Biochemist: The target is a GAF domain-containing protein from Bacillaceae, with this sequence: MSIATDIASLKIMSKVYKRKELPEVLQTTAESLKEDVPYIDWVGIYYFERQEEMRLVAASNLEDHLEWEANGELKFPLKNSSNEAVGIMVVRSKEAIAFDVTDVSTLETIAQALGELSLAH

The starting design is a 66-residue minibinder: SLSPAEQVALLIKQAEAALKKLEKAKNPKYKKLKGFYDEFAADQPNADDEIVEFGELLVLVIRRAL

A model of the two together, with the target as the first chain:
């Protein structure tokens, strides 16, 4: 497992268990993953709207999320306690094969926590 | 079966042991991981299942840094 992804997960989960407000947790997630993991080039977190639209609610860079095509991209559904997808976390890299299985597992754990927390707000 | 408080006490002991090894190795991540440990240990009186889960992640991460 990459220690960089592990450190980011501790930052994020620390705010989750300390019951920080959802906007702070979302922004910490996007910032920490981009800042601490050298092969993560962009992170965006979206909530689904009633009309099947997505609303960007946090990002590592709000201005440039559409400026480049990712060679590596992972999408993690944010599922609430009823197992309903309420949003999605998108992680992008310039490198097509950037993420190993432990990175994916850690990112899945983060997405799970965000989904469960999202229902509470 | 252990209560959340008993589980946190065990996790504190495990994290301290792993951190001591990390410090001896002069690992560059020691200070940051020590910071997460200090926050975790300070929350021991409020132990619940979420704190236990964080503690398990903390011990795992410290050990992987070794």
């Amino acid at each position: 497992m990459s220690i960089a992804t592990d450190i980011a997960s501790l930052k994020i989960m620390s705010k989750v268990y300390k019951r920080k407000e959802l906007p702070e947790v979302l922004q910490t997630t996007a910032e920490s993953l981009k800042e601490d993991v050298p092969y993560i080039d962009w992170v965006g977190i979206y909530y689904f709207e009633r009309q099947e639209e997505m609303r960007l609610v946090a990002a590592s860079n709000l201005e440039d999320h559409l400026e480049w095509e990712a060679n590596g991209e992972l999408k993690f559904p944010l599922k609430n306690s009823s197992n309903e997808a309420v949003g999605i976390m998108v992680v992008r890299s310039k490198e097509a094969i950037a993420f190993d299985v432990t990175d994916v597992s850690t990112l899945e754990t983060i997405a799970q926590a965000l989904g469960e927390l999202s229902l509470a707000h | 079966s252990l209560s959340p408080a008993e589980q946190v006490a065990l996790l504190i002991k495990q994290a301290e042991a792993a951190l001591k090894k990390l410090e001896k190795a002069k690992n560059p991540k020691y200070k940051k991981l020590k910071g997460f440990y200090d926050e975790f240990a300070a929350d021991q009186p409020n132990a619940d299942d979420e704190i236990v889960e964080f503690g398990e992640l903390l011990v795992l991460v410290i050990r992987r840094a070794l």

Where do the two meet?

Structural biologist: Every structure and outcome here comes from computation, with nothing measured in an assay. The binder lays its second and third helices against a helix near the target's N-terminus. Binder F36, F54, L57, L58 and V61 gather around target L10, and F54 also reaches target M13, S14 and Y17. At one end, binder K32 and L33 rest on target I7, and binder R64 pairs with target D6. At the other, binder E39, D43 and D48 face the target's S14, Y17, K18 and R19.

Biochemist: What does E39I do, in the binder's second helix?

Structural biologist: That variant is predicted to bind more weakly. The glutamate hydrogen-bonds to target S14, which an isoleucine side chain cannot do. Losing that polar group may be the cost, but the variant cannot be placed reliably on the target, so its contacts are unknown.

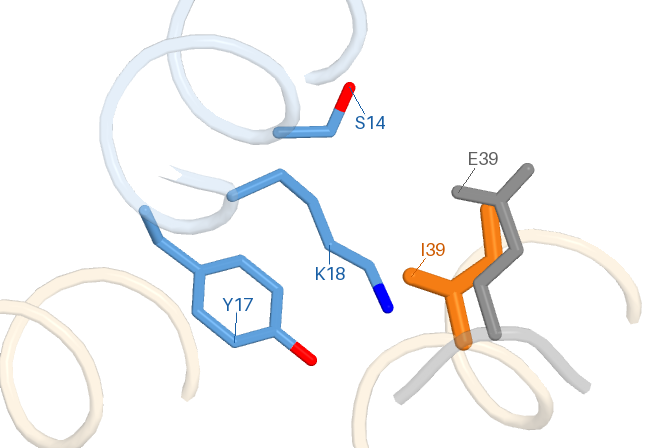
E39I is shown with the old side chain in gray, the new one in orange, and target S14, Y17 and K18 in blue. Only one of the repeated predictions is pictured each time, with dashes for its possible hydrogen bonds; the text counts only contacts that most of the models share.

Biochemist: And L57V, in the third helix?

Structural biologist: It ranks far lower than the parent sequence, meaning the best design so far, which is still the start. Leucine lies against target L10 and M13. Valine is shorter and less comfortable in a helix, so it may cover them poorly, though there is no trustworthy model of the complex to check.

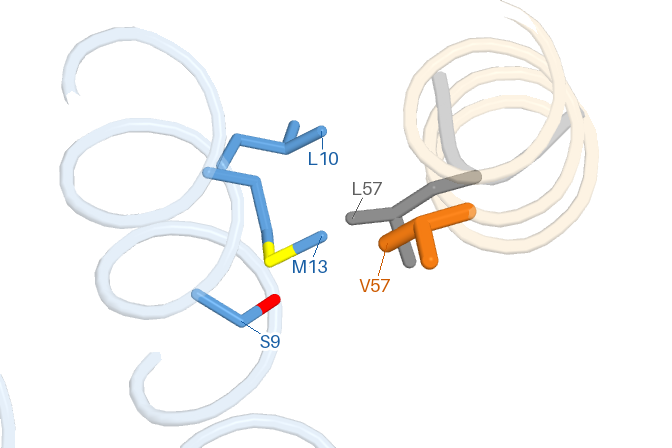
L57V is shown beside target S9, L10 and M13.

Biochemist: How does F54I fare, one turn earlier?

Structural biologist: It is predicted to bind far worse. The phenylalanine ring spans target L10, M13, S14 and Y17, in the middle of the site. The variant's placement is uncertain, but I would infer that a short, branched side chain cannot stretch across that surface.

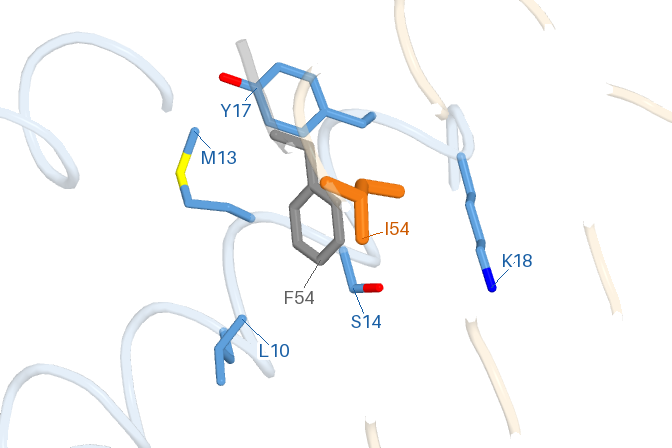
F54I appears with target L10, M13, S14, Y17 and K18.

Biochemist: What about D43M, in the second helix?

Structural biologist: The calculation strongly disfavors it. Aspartate sits against target Y17, hydrogen-bonds to it and forms a salt bridge with target K18. Methionine has no charge and is a poor hydrogen-bond partner, which plausibly explains the drop, although no clear binding arrangement emerges for the variant.

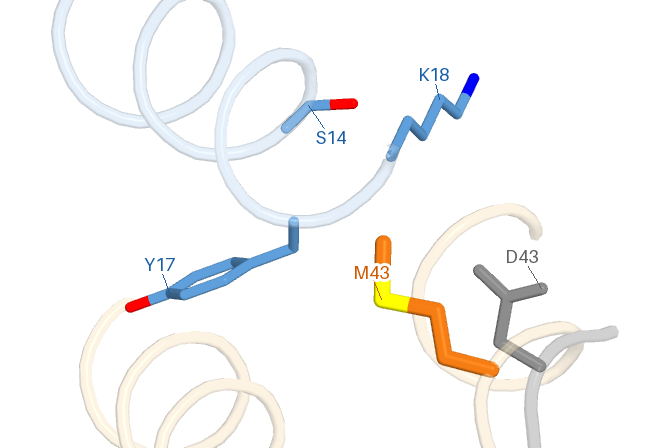
D43M is drawn near target S14, Y17 and K18.

Biochemist: E53K reverses a charge on the third helix. What happens?

Structural biologist: The variant is predicted to bind more tightly, and it becomes the parent sequence. Neither the glutamate nor the lysine touches the target consistently in this comparison, so direct contacts do not explain the gain. A longer-range electrostatic effect is one possibility.

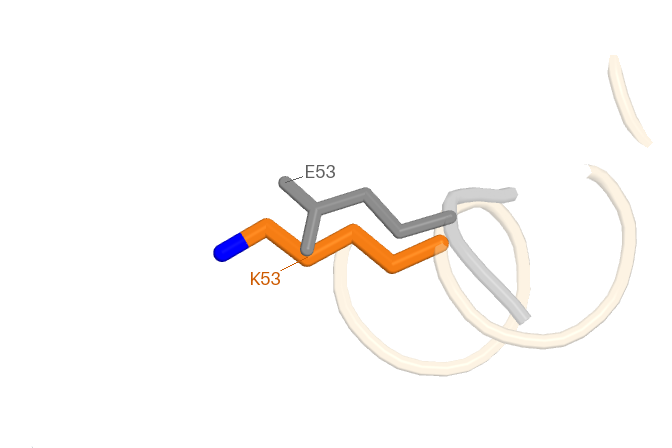
E53K is shown with no target residue close enough to be drawn.

Biochemist: With K53 in place, what comes of D43M and F54M together?

Structural biologist: Predicted binding is much weaker. The pair removes both the aspartate that hydrogen-bonds to target Y17 and the ring that covers target L10, M13, S14 and Y17, and the resulting complex is too uncertain to read. D43M was already very costly alone and could be enough, but this variant does not separate the two.

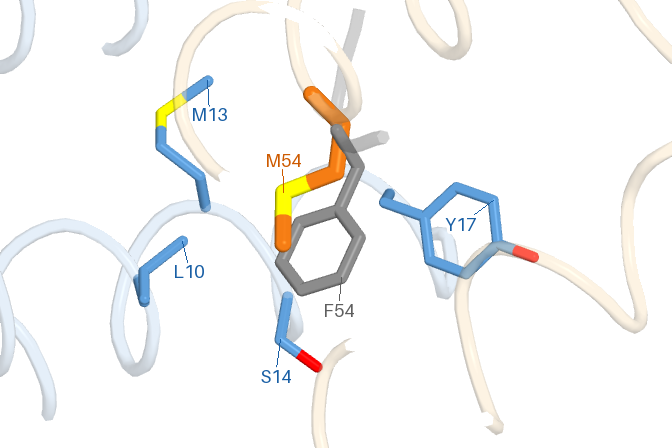
F54M, one of the paired substitutions, is shown with target L10, M13, S14 and Y17.

Biochemist: How does E39Y compare?

Structural biologist: It ranks lower. In this parent sequence the glutamate lies against target K18. Tyrosine keeps that contact and adds target Y17, while binder K29, K32 and E50 pick up target I3, I7 and Y17, respectively. The added contacts evidently do not compensate, perhaps because a negative charge suits the neighborhood of target K18 better than a neutral ring.

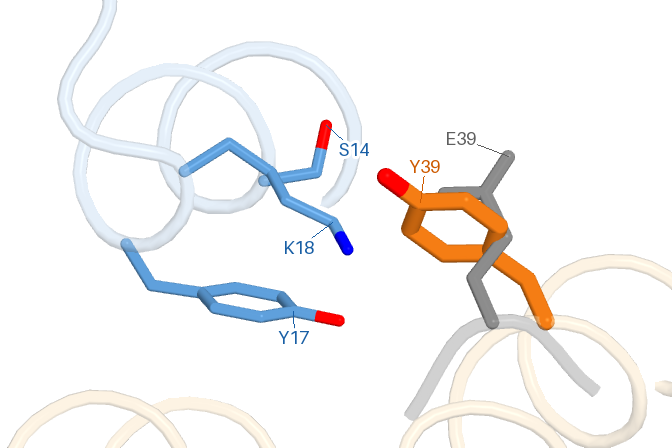
E39Y appears beside target S14, Y17 and K18.

Biochemist: And F54M by itself?

Structural biologist: It ranks about level with the parent sequence, which keeps F54. Methionine still reaches target L10, S14 and Y17, though not M13. Binder D43 and I51 lose interactions with target Y17, and binder L57 leaves target S9, while binder E50 and K32 gain target Y17 and I7. A long, flexible side chain can apparently stand in for the ring, which points to D43M as the main liability in the earlier pair.

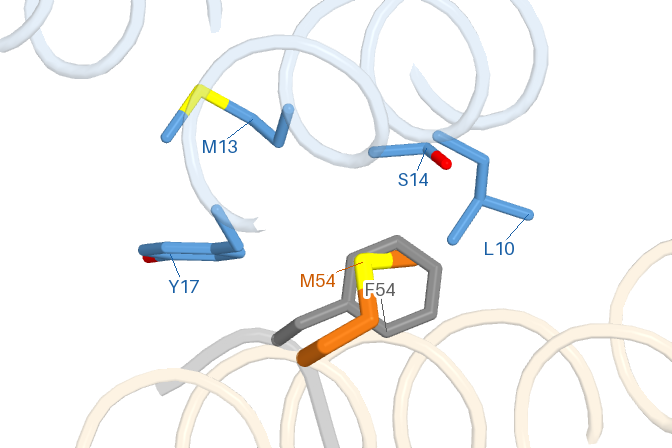
F54M is drawn against target L10, M13, S14 and Y17.

Biochemist: What does shortening the acid with E39D do?

Structural biologist: Predicted binding is essentially unchanged, so E39 stays. Where glutamate rests against target K18, aspartate forms a salt bridge with it. Set beside isoleucine and tyrosine, this suggests that the negative charge matters more here than the exact length.

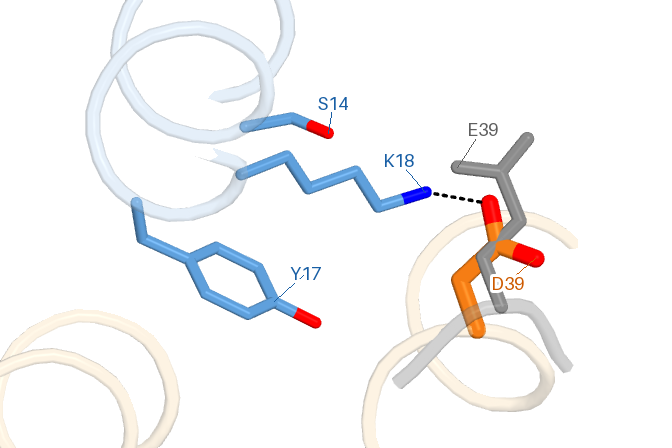
E39D is shown near target S14, Y17 and K18.

Biochemist: What about F36W in the second helix, with D48E in the following loop?

Structural biologist: The calculation has no real preference, and neither is carried forward. Tryptophan keeps the phenylalanine's contacts with target L10 and K11 and adds S14, and binder K32 gains target I7. Meanwhile, the aspartate's salt bridge to target R19 gives way to a glancing contact from glutamate. A gain and a loss might cancel, or both substitutions might be neutral.

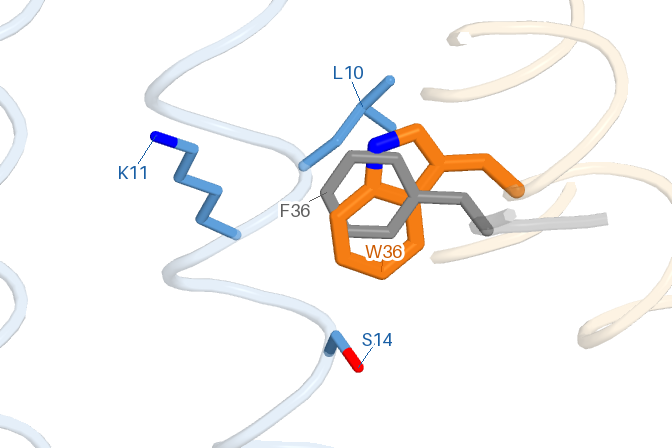
F36W appears with target L10, K11 and S14.

Biochemist: And I51L, early in the third helix?

Structural biologist: This variant ranks higher, and L51 joins K53 in the parent sequence. Both isomers lean on target Y17, but with leucine, binder E50 also meets that ring and binder K32 meets target I7. Leucine generally suits a helix better and may settle this end more comfortably. Those same added contacts appear in variants that do not improve, so they are not a sufficient explanation.

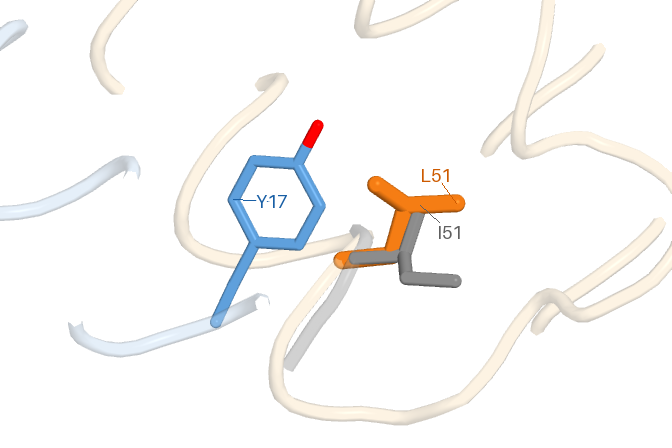
I51L is shown next to target Y17.

Biochemist: How do E50S and L57H do together, both in the third helix?

Structural biologist: They are predicted to bind about as well as the parent sequence, which stays as it is. Serine touches target Y17 as glutamate does. Histidine gives up leucine's contact with target L10, stays against S9 and M13, and hydrogen-bonds to S9. Binder R64 also gains a hydrogen bond to target T106, and binder K32 is no longer near the like-charged target K11, all without a net benefit.

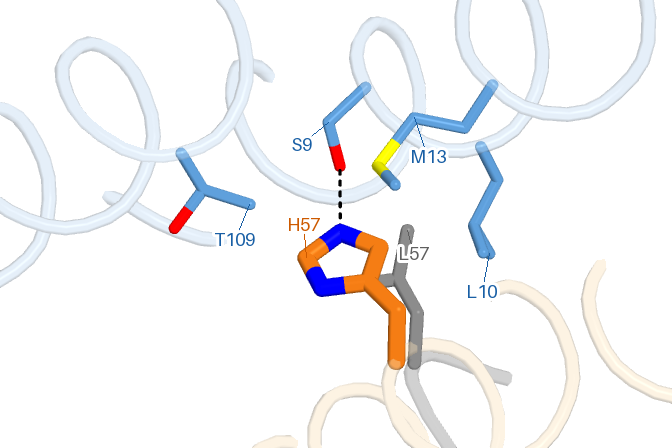
L57H is drawn with target S9, L10, M13 and T109.

Biochemist: What is the result for F36M?

Structural biologist: It is disfavored by the calculation. Methionine touches target L10 and K11 just as phenylalanine does. Nearby, binder K29 replaces L33 against target I7, and binder A65 reaches target I3. The contacts offer no clear cause, though a broad, rigid ring may cover this patch better than a thin chain.

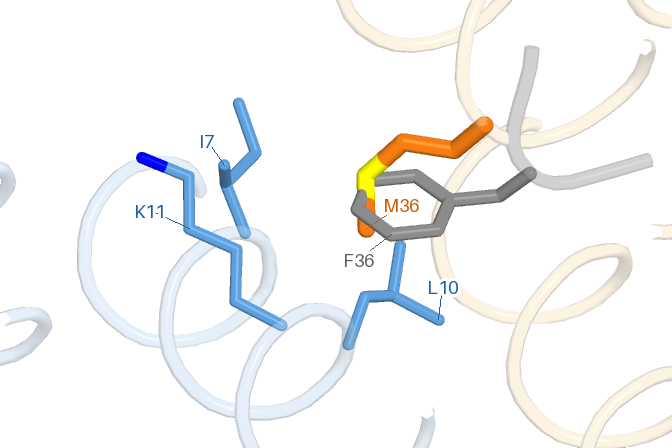
F36M is shown beside target I7, L10 and K11.

Biochemist: What happens with K29D, in the second helix, plus L57H?

Structural biologist: The pair is predicted to bind better, and both enter the parent sequence. Lysine only grazes target I3, whereas aspartate sits against I3 and I7. Histidine again leaves target L10, keeps M13 and hydrogen-bonds to S9. Binder K53 now forms a salt bridge with target E116, and binder R64 hydrogen-bonds to target T106. Binder K32 is clear of target K11, while binder L33 loses target I7. Since L57H with E50S was neutral, K29D may contribute, but neither substitution is tested alone.

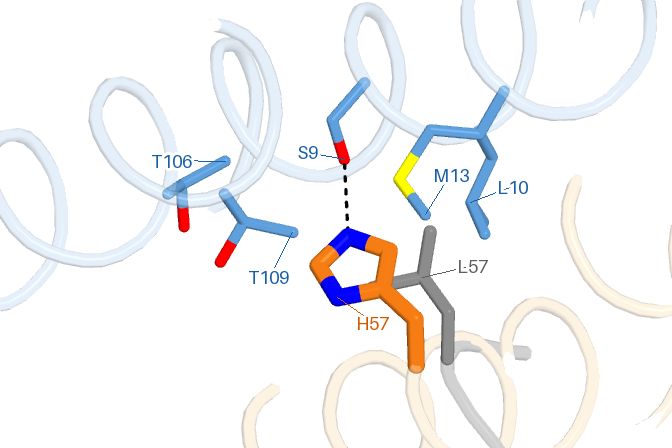
L57H appears among target S9, L10, M13, T106 and T109.

Biochemist: And E50A on that background?

Structural biologist: The ranking hardly moves, and E50 is retained. Alanine still touches target Y17, so the contact probably needs only the part of the residue nearest the backbone, with little help from the carboxylate.

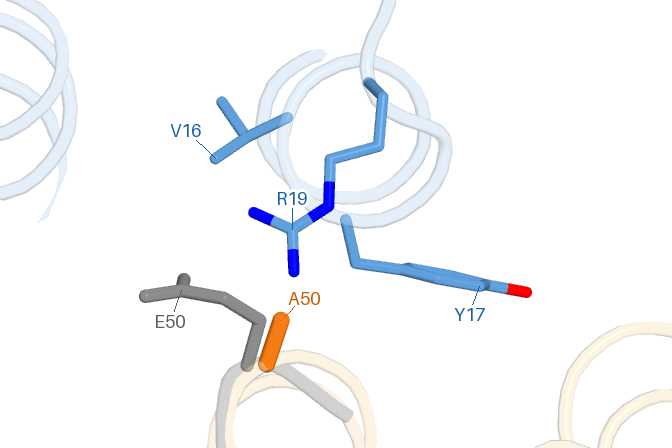
E50A is drawn near target V16, Y17 and R19.

Biochemist: How does F54L fare?

Structural biologist: It is predicted to bind far more weakly. Leucine keeps target S14 and Y17 but loses the hydrophobic L10 and M13. Its neighbors shift too: binder D43 and L51 lose their interactions with target Y17, binder K53 moves onto that ring, and binder D43 replaces E39 in the salt bridge to target K18. Since methionine was tolerated and isoleucine was not, reach and shape seem to count for more than hydrophobicity alone.

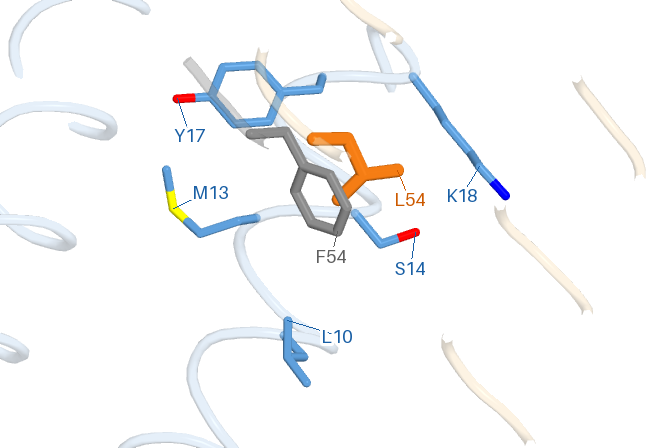
F54L is shown with target L10, M13, S14, Y17 and K18.

Biochemist: What about exchanging one ring for another with H57F?

Structural biologist: That ranks lower. Phenylalanine lies against target S9, L10 and M13, but cannot make histidine's hydrogen bond to S9. This edge of the site includes serine and threonines, so a smaller, polar ring may suit it better than a bulky nonpolar one.

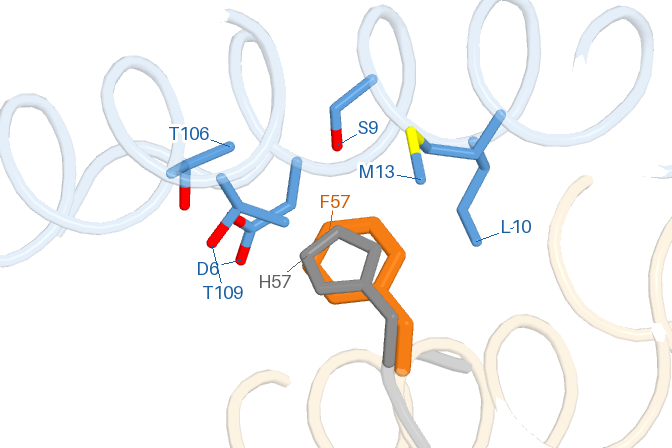
H57F appears with target D6, S9, L10, M13, T106 and T109.

Biochemist: What does K32A do, in the second helix?

Structural biologist: It makes little difference to predicted binding, and K32 stays. Lysine rests on target I7, which alanine scarcely reaches. Binder L33 moves onto that isoleucine as binder D29 leaves it, suggesting that several neighbors can cover it interchangeably.

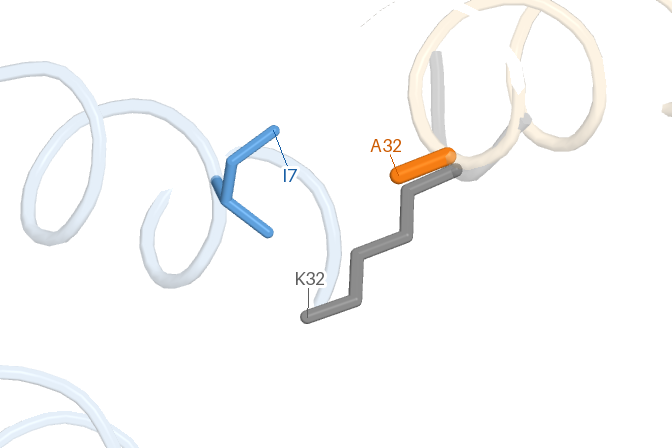
K32A is shown beside target I7.

Biochemist: And E39I combined with H57S?

Structural biologist: That variant is predicted to bind worse. Isoleucine loses the glutamate's salt bridge to target K18 and only brushes Y17 and K18. Serine loses histidine's hydrogen bond to target S9 and its contact with M13, leaving a faint touch on L10. Binder R64 also sits less closely against target D6. E39I was already unfavorable alone, so the share due to H57S is unclear.

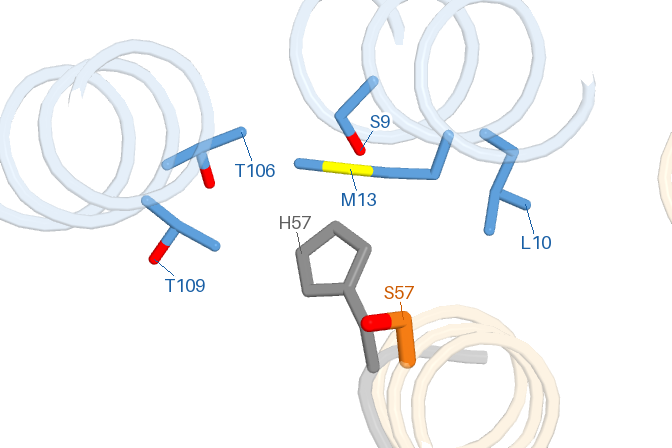
H57S is drawn with target S9, L10, M13, T106 and T109.

Biochemist: Which design ranks highest overall?

Structural biologist: The one carrying K29D, I51L, E53K and L57H. It is predicted to bind far more tightly than the start, and its interface is modelled with confidence. Its sequence is: SLSPAEQVALLIKQAEAALKKLEKAKNPDYKKLKGFYDEFAADQPNADDELVKFGEHLVLVIRRAL

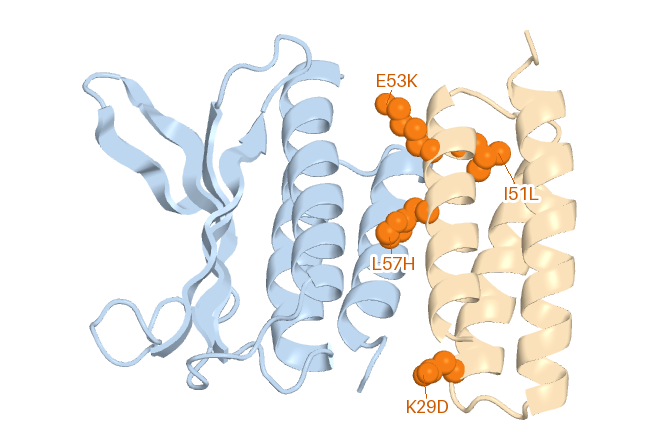
The whole final complex is shown with the target in pale blue, the binder in pale orange and the side chains that differ from the start as orange spheres.

Biochemist: So what does this target want from a binder?

Structural biologist: The predictions favor a hydrophobic center over target L10 and M13, with polar partners around it. Binder position 54 needs to reach from target L10 to Y17, as phenylalanine and methionine do. Position 36 does best with an aromatic ring, and leucine is preferred to isoleucine at 51, against target Y17. At 57, leucine or histidine covers target M13, with histidine adding a hydrogen bond to target S9.

Around the rim, the calculation favors an acid at binder position 39 near target K18, aspartate at 43 for target Y17, and lysine over glutamate at 53, which ends up beside target E116. Aspartate at 29 is favored in company with H57. The modelled interface also has binder L58 and V61 on target L10, and salt bridges from binder D48 and R64 to target R19 and D6, though no variant isolates their importance. Binder positions 32 and 50 tolerate alanine.

The predictions argue most strongly against isoleucine or leucine at 54, valine at 57 and methionine at 43. They also disfavor isoleucine or tyrosine at 39, methionine at 36 and phenylalanine at 57, even where the new side chain touches more of the target.